The target is the acyl-coenzyme A thioesterase THEM4 from bacterium BMS3Abin04, or possibly one domain of it. Its site combines nonpolar side chains from a helix with neighboring loops that offer charges and exposed backbone.

Target sequence: MKDISNLKPLPEHGSCFVCGTENPKSIGVKWFYNDNDEIFGEVVLTKEQQGPPNYAHGGASAALLDEAMGFAGWVSGYQIVSVNLNINYIKPVPLGMKIRVHGKIVNKDGKKIYAKGEIILENGEVAVEGSSILVEPSGFFDKKVKEFHEAASKKKNQNK

The starting design is a helical minibinder of 79 residues: MNYYEEQLIFYIRHFAQAARDDEAARRRTLRYIRRLRRQQGGSGSAEDLLRFMRRVVDRSGNPELKEAYEEVKKFLREN

In silico complex, binder last:
């Protein structure tokens, strides 16, 4: 709590179901970043995100991690989409407990960007781990698709 | 709203929020907006960036986003 309040805030994401203030069904996570472009959020999950009774749905945990890792990409200036999300469920995430979500970029290898994230329980234990591969939308496709996207983008922007 | 527009909105808002954190964060965010624009075929000049951002801001109808855009515009005019 105290450490996260000293971090720089990030804007909410419109109608996003994780952080969007315009979405009444949103979890409502507020995101922050530090000087190393690592992403942090604190949230209390409720019955609205329940899977097993009194515990968060695994998909809710996955969404939190995906969002944190994606924002780590955006805050670092990468134009990316997630092409792989891997989630390791270690401990159940209780509803009603303040949890911390962390995401960061760990490596870049050409056009692939690797991220990792964790959900940390109030007692400091890691409950869920995530990793993802993020790519620039045209960087995952072959040369022909990339050339098409570049040509189409230039034409589209000139006509707008 | 497409993928590039969501990221642009994020950067416009981030620029405005970084006002207290000052010029380095703002210049970095503008570099990201310029990169995003150039990937869409734009020149990335100040005037081009303002037109690029304004289209999204006007379509949104969002007063908060418009205020953030005005801060970007003011910064670009001053430098």
């Amino acid at each position: 709590m105290k450490d996260i309040s000293n971090l720089k805030p990030l804007p909410e994401h419109g109608s996003c179901f994780v952080c969007g203030t315009e979405n009444p069904k949103s979890i409502g996570v507020k995101w922050f970043y530090n000087d190393n472009d690592e992403i942090f959020g604190e949230v209390v999950l409720t019955k609205e995100q329940q899977g097993p009774p009194n515990y968060a749905h695994g998909g809710a945990s996955a969404a939190l991690l995906d969002e944190a890792m994606g924002f780590a990409g955006w805050v670092s200036g990468y134009q990316i989409v997630s092409v792989n999300l891997n989630i390791n469920y270690i401990k159940p995430v209780p509803l009603g407990m303040k949890i911390r979500v962390h995401g960061k970029i760990v490596n870049k290898d050409g056009k692939k960007i690797y991220a990792k994230g964790e959900i940390i329980l109030e007692n400091g234990e890691v409950a869920v781990e995530g990793s993802s591969i993020l790519v620039e939308p045209s960087g995952f496709f072959d040369k022909k698709v990339k050339e098409f996207h570049e040509a189409a983008s230039k034409k589209k922007n000139q006509n707008k | 709203m497409n993928y590039y527009e969501e990221q642009l909105i994020f950067y416009i808002r981030h620029f405005a929020q970084a006002a207290r954190d000052d010029e380095a964060a703002r210049r970095r965010t503008l570099r990201y907006i310029r990169r995003l624009r150039r990937q869409q075929g734009g020149s990335g000049s100040a005037e081009d960036l303002l037109r690029f951002m304004r289209r999204v801001v006007d379509r949104s109808g969002n007063p908060e986003l418009k205020e953030a855009y005005e801060e970007v515009k003011k910064f670009l005019r001053e430098n």

The binder's first helix lies across target P11, F71 and W74, while its second meets target D37 and the stretch from V75 to Q79. Every structure and binding outcome here is computed, and none comes from an experiment. Each step edits the binder, starting from the running best, which is replaced only when a variant improves on it.

Problem: Binder E6 hydrogen-bonds to target H13, binder F10 rests against target L10, P11, F71 and W74, and binder Y11 touches target W74 and hydrogen-bonds to its backbone. If E6A/F10Y/Y11F were built, would it beat the starting design?

Solution: Probably not; it is predicted to fall short. No reliable pose emerges. Two hydrogen-bonding groups are removed and a hydroxyl is added at a nonpolar patch, and any of these could be responsible.

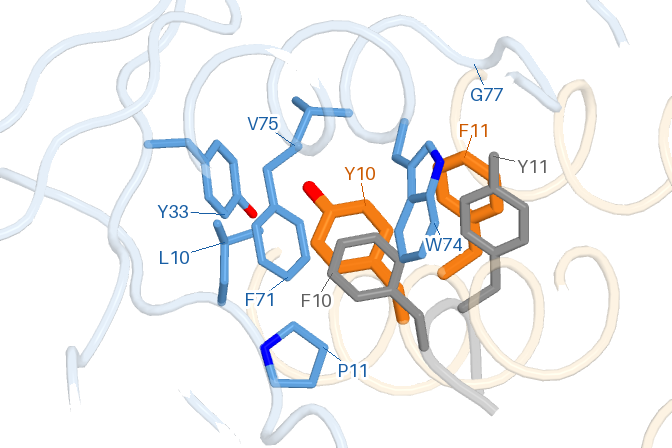
F10Y and Y11F near target P11, F71 and W74, with old side chains gray, new ones orange and target residues blue. In every panel, a dashed line is a polar contact in that particular model; the text goes by what most predictions agree on, which may be fewer bonds.

Problem: Binder Y4 leans on target Q79, binder E6 bonds to target H13, and binder E64 sits near the like-charged target E12. True or false: Y4N/E6A/E64P and the running best should bind about equally?

Solution: False; the variant is predicted to bind worse, and its placement is uncertain. Any relief from charge repulsion may be outweighed by the smaller side chains on helix 1 or by a proline in helix 4.

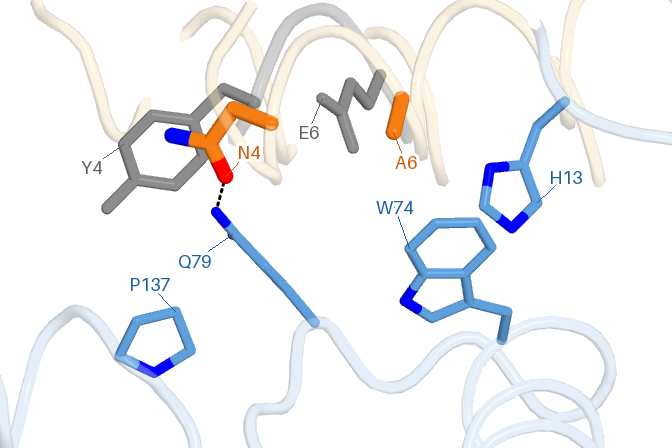
Y4N and E6A beside target H13, W74 and Q79.

Problem: Binder Q7, on helix 1, lies against target W74 and Q79 and hydrogen-bonds to the backbone of target Y78. What does Q7F do to affinity?

Solution: It reduces predicted affinity, leaving no dependable pose. Phenylalanine cannot make that hydrogen bond, and its rigid ring may fit poorly here.

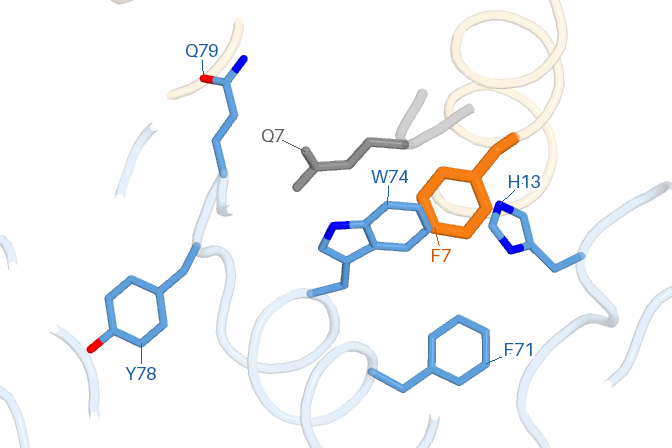
Q7F laid onto the earlier design's pose, near target W74, Y78 and Q79.

Problem: Binder H14, further along helix 1, touches target P11 and Y33. What happens to binding with H14L?

Solution: Predicted binding goes up, and H14L is carried forward. Leucine touches the same residues and probably suits their nonpolar rings better. Elsewhere, binder F10 gains contact with target V75, and binder Q17 bonds to the backbone of target P9.

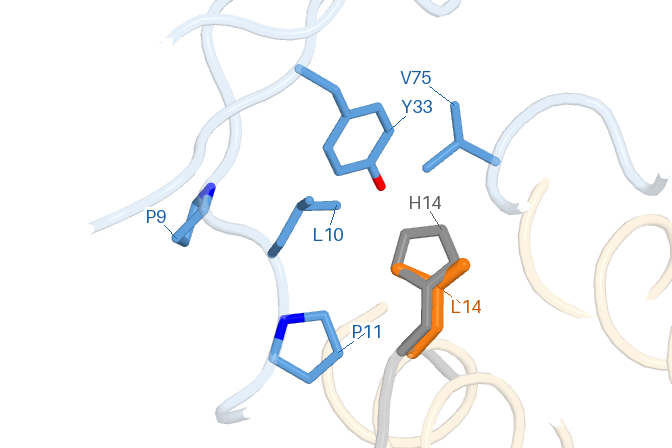
H14L beside target P11 and Y33.

Problem: In the running best, binder E6 only grazes target H13 and W74. Is binding lost with E6D?

Solution: No, a gain is predicted, and the edit stays. Aspartate hydrogen-bonds to target H13 and rests against target W74, while binder Y3 picks up target F141. The shorter side chain seems to position the same charge better.

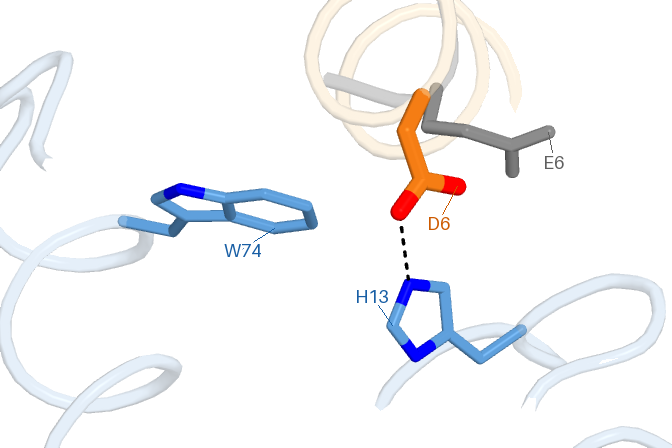
E6D beside target H13 and W74.

Problem: On helix 2, binder R35 bonds to the backbone of target G77, binder L36 and Q39 touch target Q79, and Q39 also bonds to target E136. Would R35H/L36S/Q39Y beat the running best?

Solution: Probably not; it is predicted to fall far short. The tyrosine forms hydrogen bonds with target S138, but the histidine and serine hardly reach the target. The new bonds apparently cannot replace the hold on target G77 and Q79.

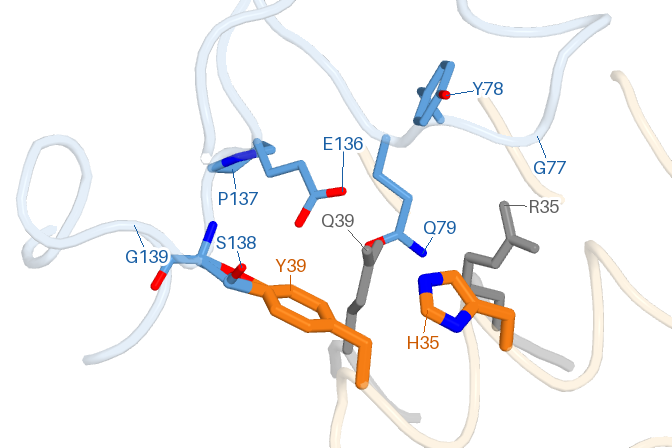
Q39Y and R35H near target G77, Q79 and S138.

Problem: Binder Y3 touches target F141, binder F10 covers target L10, P11, F71, W74 and V75, and binder L36 meets target Q79. True or false: Y3I/F10W/L36M should leave binding about the same?

Solution: False; the variant is predicted to bind better and becomes the running best. Isoleucine settles against target V81 and P137, and methionine keeps target Q79. Tryptophan covers the same patch as before and adds a hydrogen bond to the backbone of target P11. That bond plausibly helps, though this step cannot separate the edits.

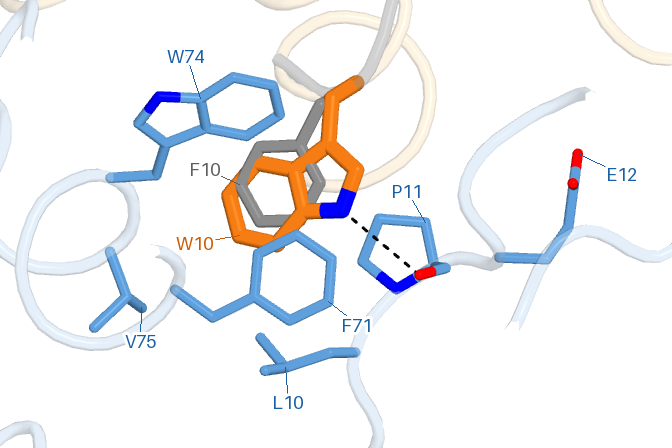
F10W among target L10, P11, F71, W74 and V75.

Problem: Binder Y4 touches target P137, and binder R13 touches target P11 and forms salt bridges with target E12 and E22. Binder R28 pairs with target D37 and bonds to the backbone of target V75. What does Y4K/R13K/R28F do to affinity?

Solution: It sharply reduces predicted affinity, and the binder cannot be placed with confidence. Lysine preserves the charge at position 13, but phenylalanine cannot form a salt bridge, making R28F a reasonable suspect.

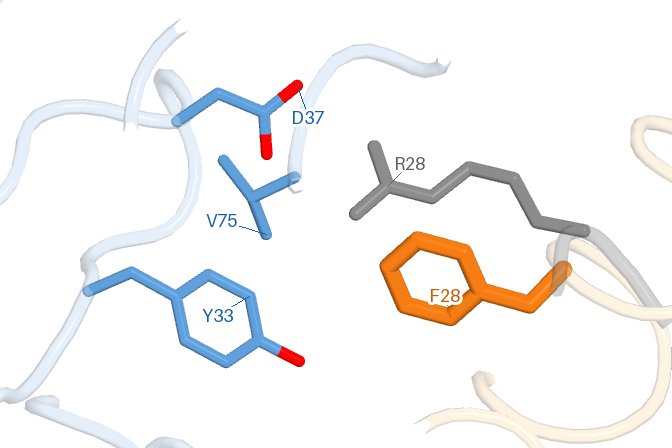
R28F laid onto the earlier design's pose, near target Y33, D37 and V75.

Problem: Binder L14 rests on target P11, binder A18 in a loop brushes target P9 and Y33, and binder R35 bonds to the backbone of target G77. What happens with L14P/A18T/R35Q?

Solution: Predicted binding drops steeply, with no trustworthy pose to inspect. Proline may disrupt helix 1, although the other edits could contribute.

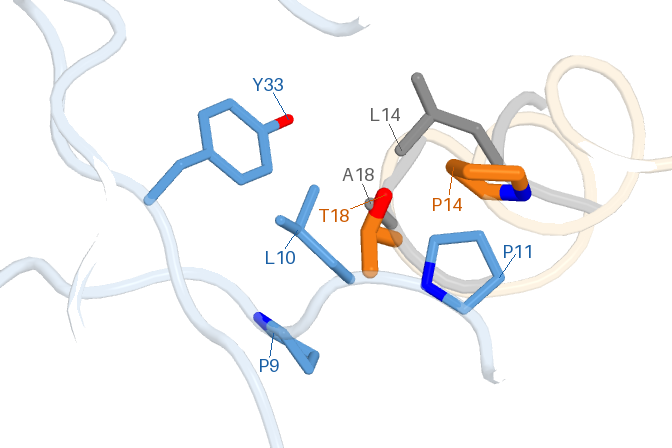
L14P and A18T laid onto the earlier design's pose, near target P9, P11 and Y33.

Problem: Binder R28 reaches from helix 2 to target D37 and the backbone of target V75. Is binding lost with R28V?

Solution: Yes, predicted binding declines greatly. Valine makes no lasting contact, presumably because it is short and uncharged. Binder Q7 and Y11 also lose interactions with target W74, suggesting that the arginine helps seat helix 1 too.

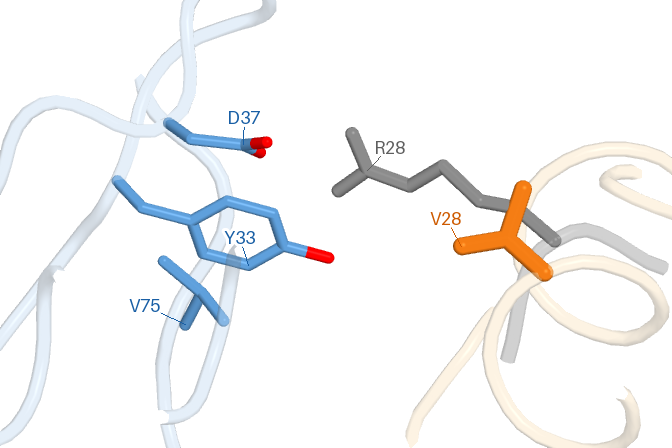
R28V near target Y33, D37 and V75.

Problem: Binder Q7 touches target W74 and Q79, with hydrogen bonds to W74 and the target Y78 backbone. Binder Q17 touches target P11, and binder N62, in a loop, bonds to target E22. Would Q7M/Q17L/N62D beat the running best?

Solution: Most likely, yes; predicted binding improves and all three edits are kept. Methionine gives up the hydrogen bonds but spans target W74, Q79, I80 and P137, while leucine covers target L10 and P11. Aspartate sits near the like-charged target E22, so the wider nonpolar contact may be paying for an unhelpful edit.

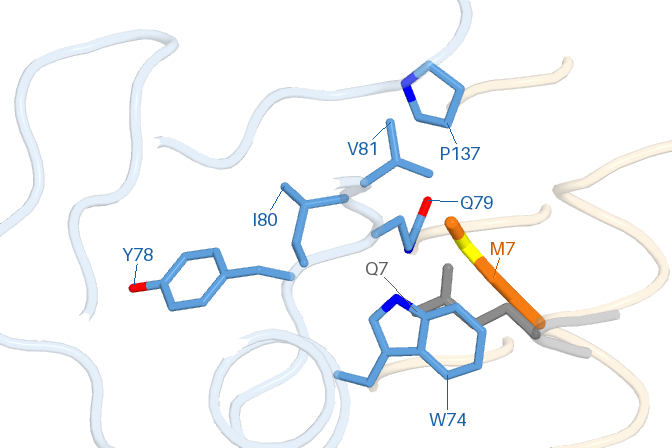
Q7M among target W74, Q79, I80 and P137.

Problem: Binder M7 spans target W74, Q79, I80 and P137, binder R28 pairs with target D37, and binder M36 touches target Q79. True or false: M7N/R28H/M36I and the running best should bind about equally?

Solution: False; the variant is predicted to bind far worse. Isoleucine retains target Q79, but asparagine loses target I80 and P137, and histidine finds no stable partner. Lost reach at positions 7 and 28 is the likely cause.

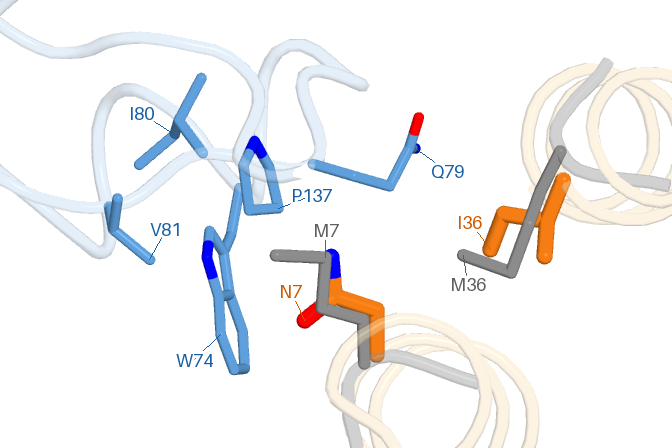
M7N and M36I near target W74, Q79, I80 and P137.

Problem: Binder W10 covers the patch around target F71 and bonds to the backbone of target P11. What does reverting it with W10F do to affinity?

Solution: It lowers predicted affinity. Phenylalanine keeps most of the patch but loses target V75 and the hydrogen bond. This isolates a benefit of tryptophan, probably from its larger ring and its NH donor.

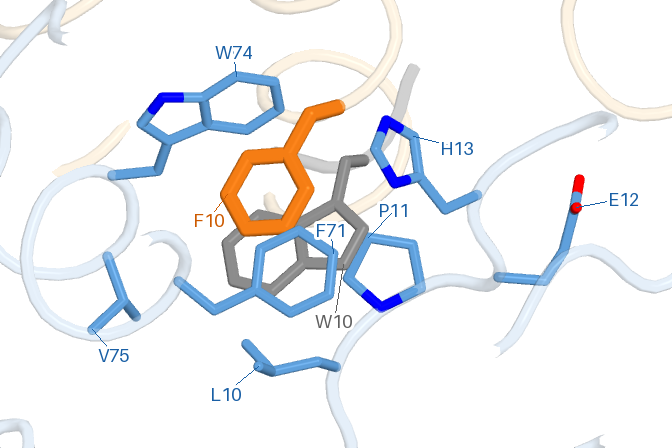
W10F among target P11, F71, W74 and V75.

Problem: Binder L14 lies against target P11. What happens to binding with L14F?

Solution: It is expected to go down. Phenylalanine touches more of the target, adding L10, Y33 and V75, yet binder W10 loses its bond to the target P11 backbone. The larger ring may nudge its neighbor out of position.

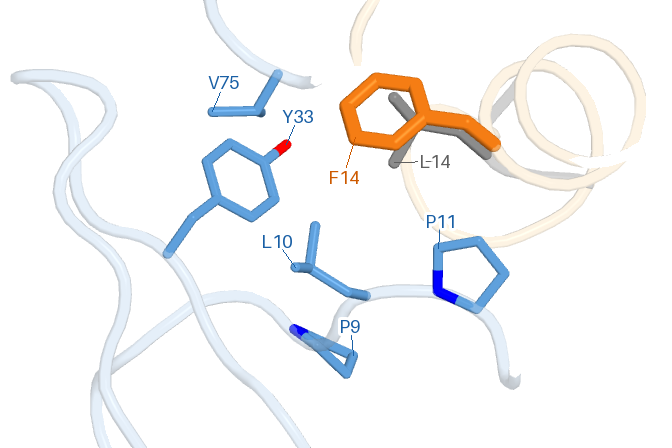
L14F among target L10, P11, Y33 and V75.

Problem: Binder M7 extends past target W74 and Q79 to I80 and P137. Is binding lost with M7W?

Solution: Yes, modelled binding declines. Tryptophan lies against target H13, F71 and W74, and binder I3 loses target V81 and P137. As with phenylalanine earlier, a bulky ring seems ill suited to this space.

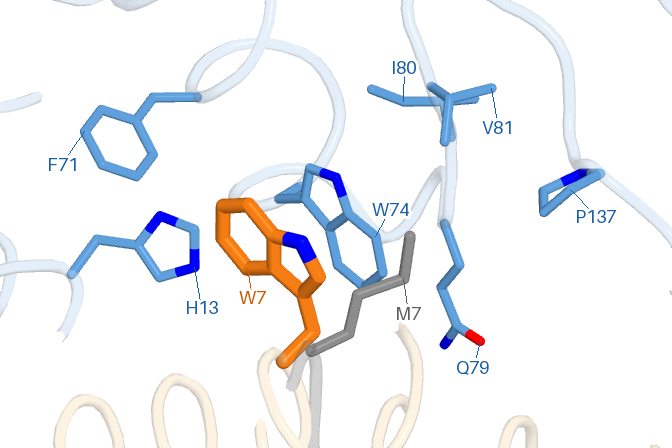
M7W with target H13, F71, W74, I80 and P137.

Problem: Binder Y4 now rests on target P137 and S138 and hydrogen-bonds to the latter's backbone. If Y4Q were built, would it beat the running best?

Solution: Probably not; weaker binding is predicted. Glutamine only skims target P137, likely lacking the broad ring that lets tyrosine lie against proline.

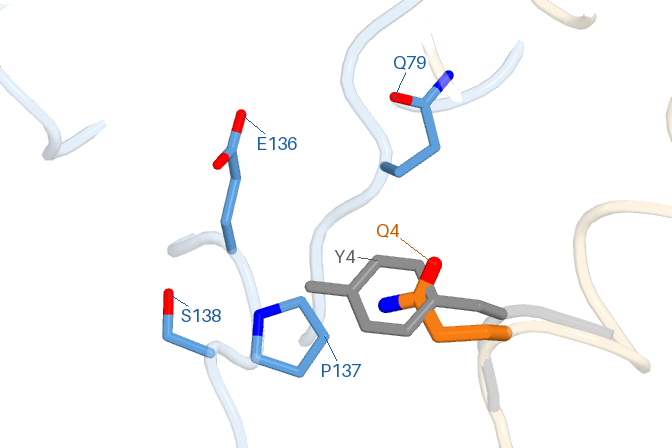
Y4Q beside target P137 and S138.

Problem: Binder M7 sits among target W74, Q79, I80 and P137. True or false: M7E and the running best should bind about equally?

Solution: False; the variant is predicted to bind much worse and has no convincing pose. Burying a negative charge in these largely nonpolar surroundings is probably costly.

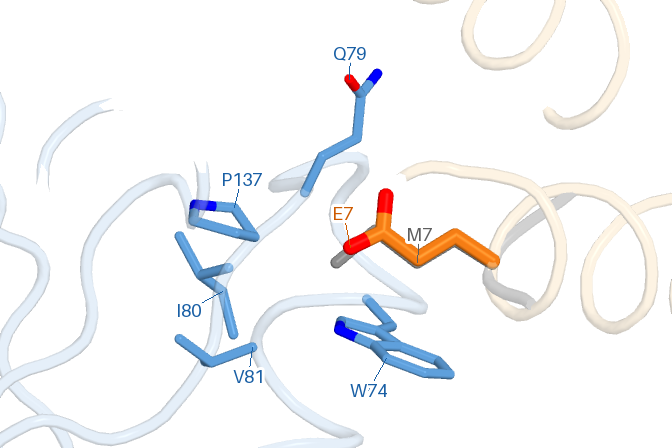
M7E laid onto the earlier design's pose, near target W74, I80 and P137.

Problem: Binder R28 forms a salt bridge with target D37. What does R28F alone do to affinity?

Solution: It greatly reduces computed affinity, and no reliable placement is found. Together with the valine result, this suggests that the position needs arginine's charge and reach, for which nonpolar bulk is no substitute.

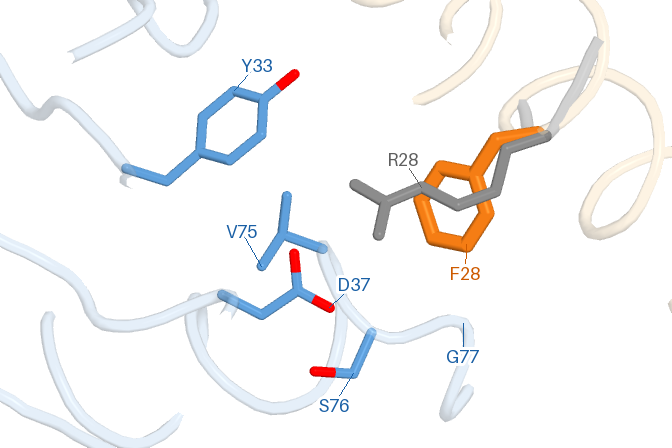
R28F laid onto the earlier design's pose, near target D37, V75 and S76.

The overall best carries Y3I/E6D/Q7M/F10W/H14L/Q17L/L36M/N62D. It has a confidently modelled interface and is predicted to bind far better than the starting design.

Final sequence: MNIYEDMLIWYIRLFALAARDDEAARRRTLRYIRRMRRQQGGSGSAEDLLRFMRRVVDRSGDPELKEAYEEVKKFLREN

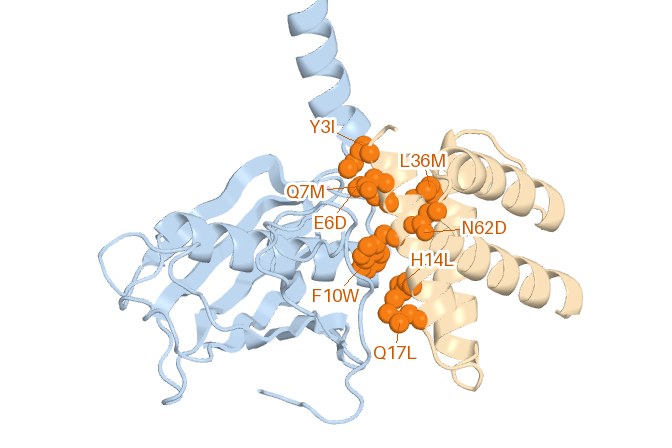
The final complex, with the target pale blue, the binder pale orange and side chains that differ from the start as orange spheres.

Against this target, the predictions favor a largely nonpolar face on binder helix 1, with side chains sized to fit. Binder position 10 prefers tryptophan, which covers the patch around target F71 and bonds to the target P11 backbone. Position 7 does well with flexible methionine, position 14 with leucine, and position 4 with tyrosine against target P137 and S138. Binder I3, L17 and M36 extend the nonpolar contact, though their benefits were never isolated.

Around that face, the predictions favor well-placed polar partners: binder R28 for target D37 above all, and binder D6 for target H13. Binder R13 pairs with target E12 and E22, and binder Y32 and R35 hold the target backbone from V75 to G77, but none was edited alone. Binder D62, facing a like charge, may simply be a passenger. The changes to avoid are aromatic rings or a negative charge at position 7, a bulky ring or probably proline at 14, and giving up the arginine at 28.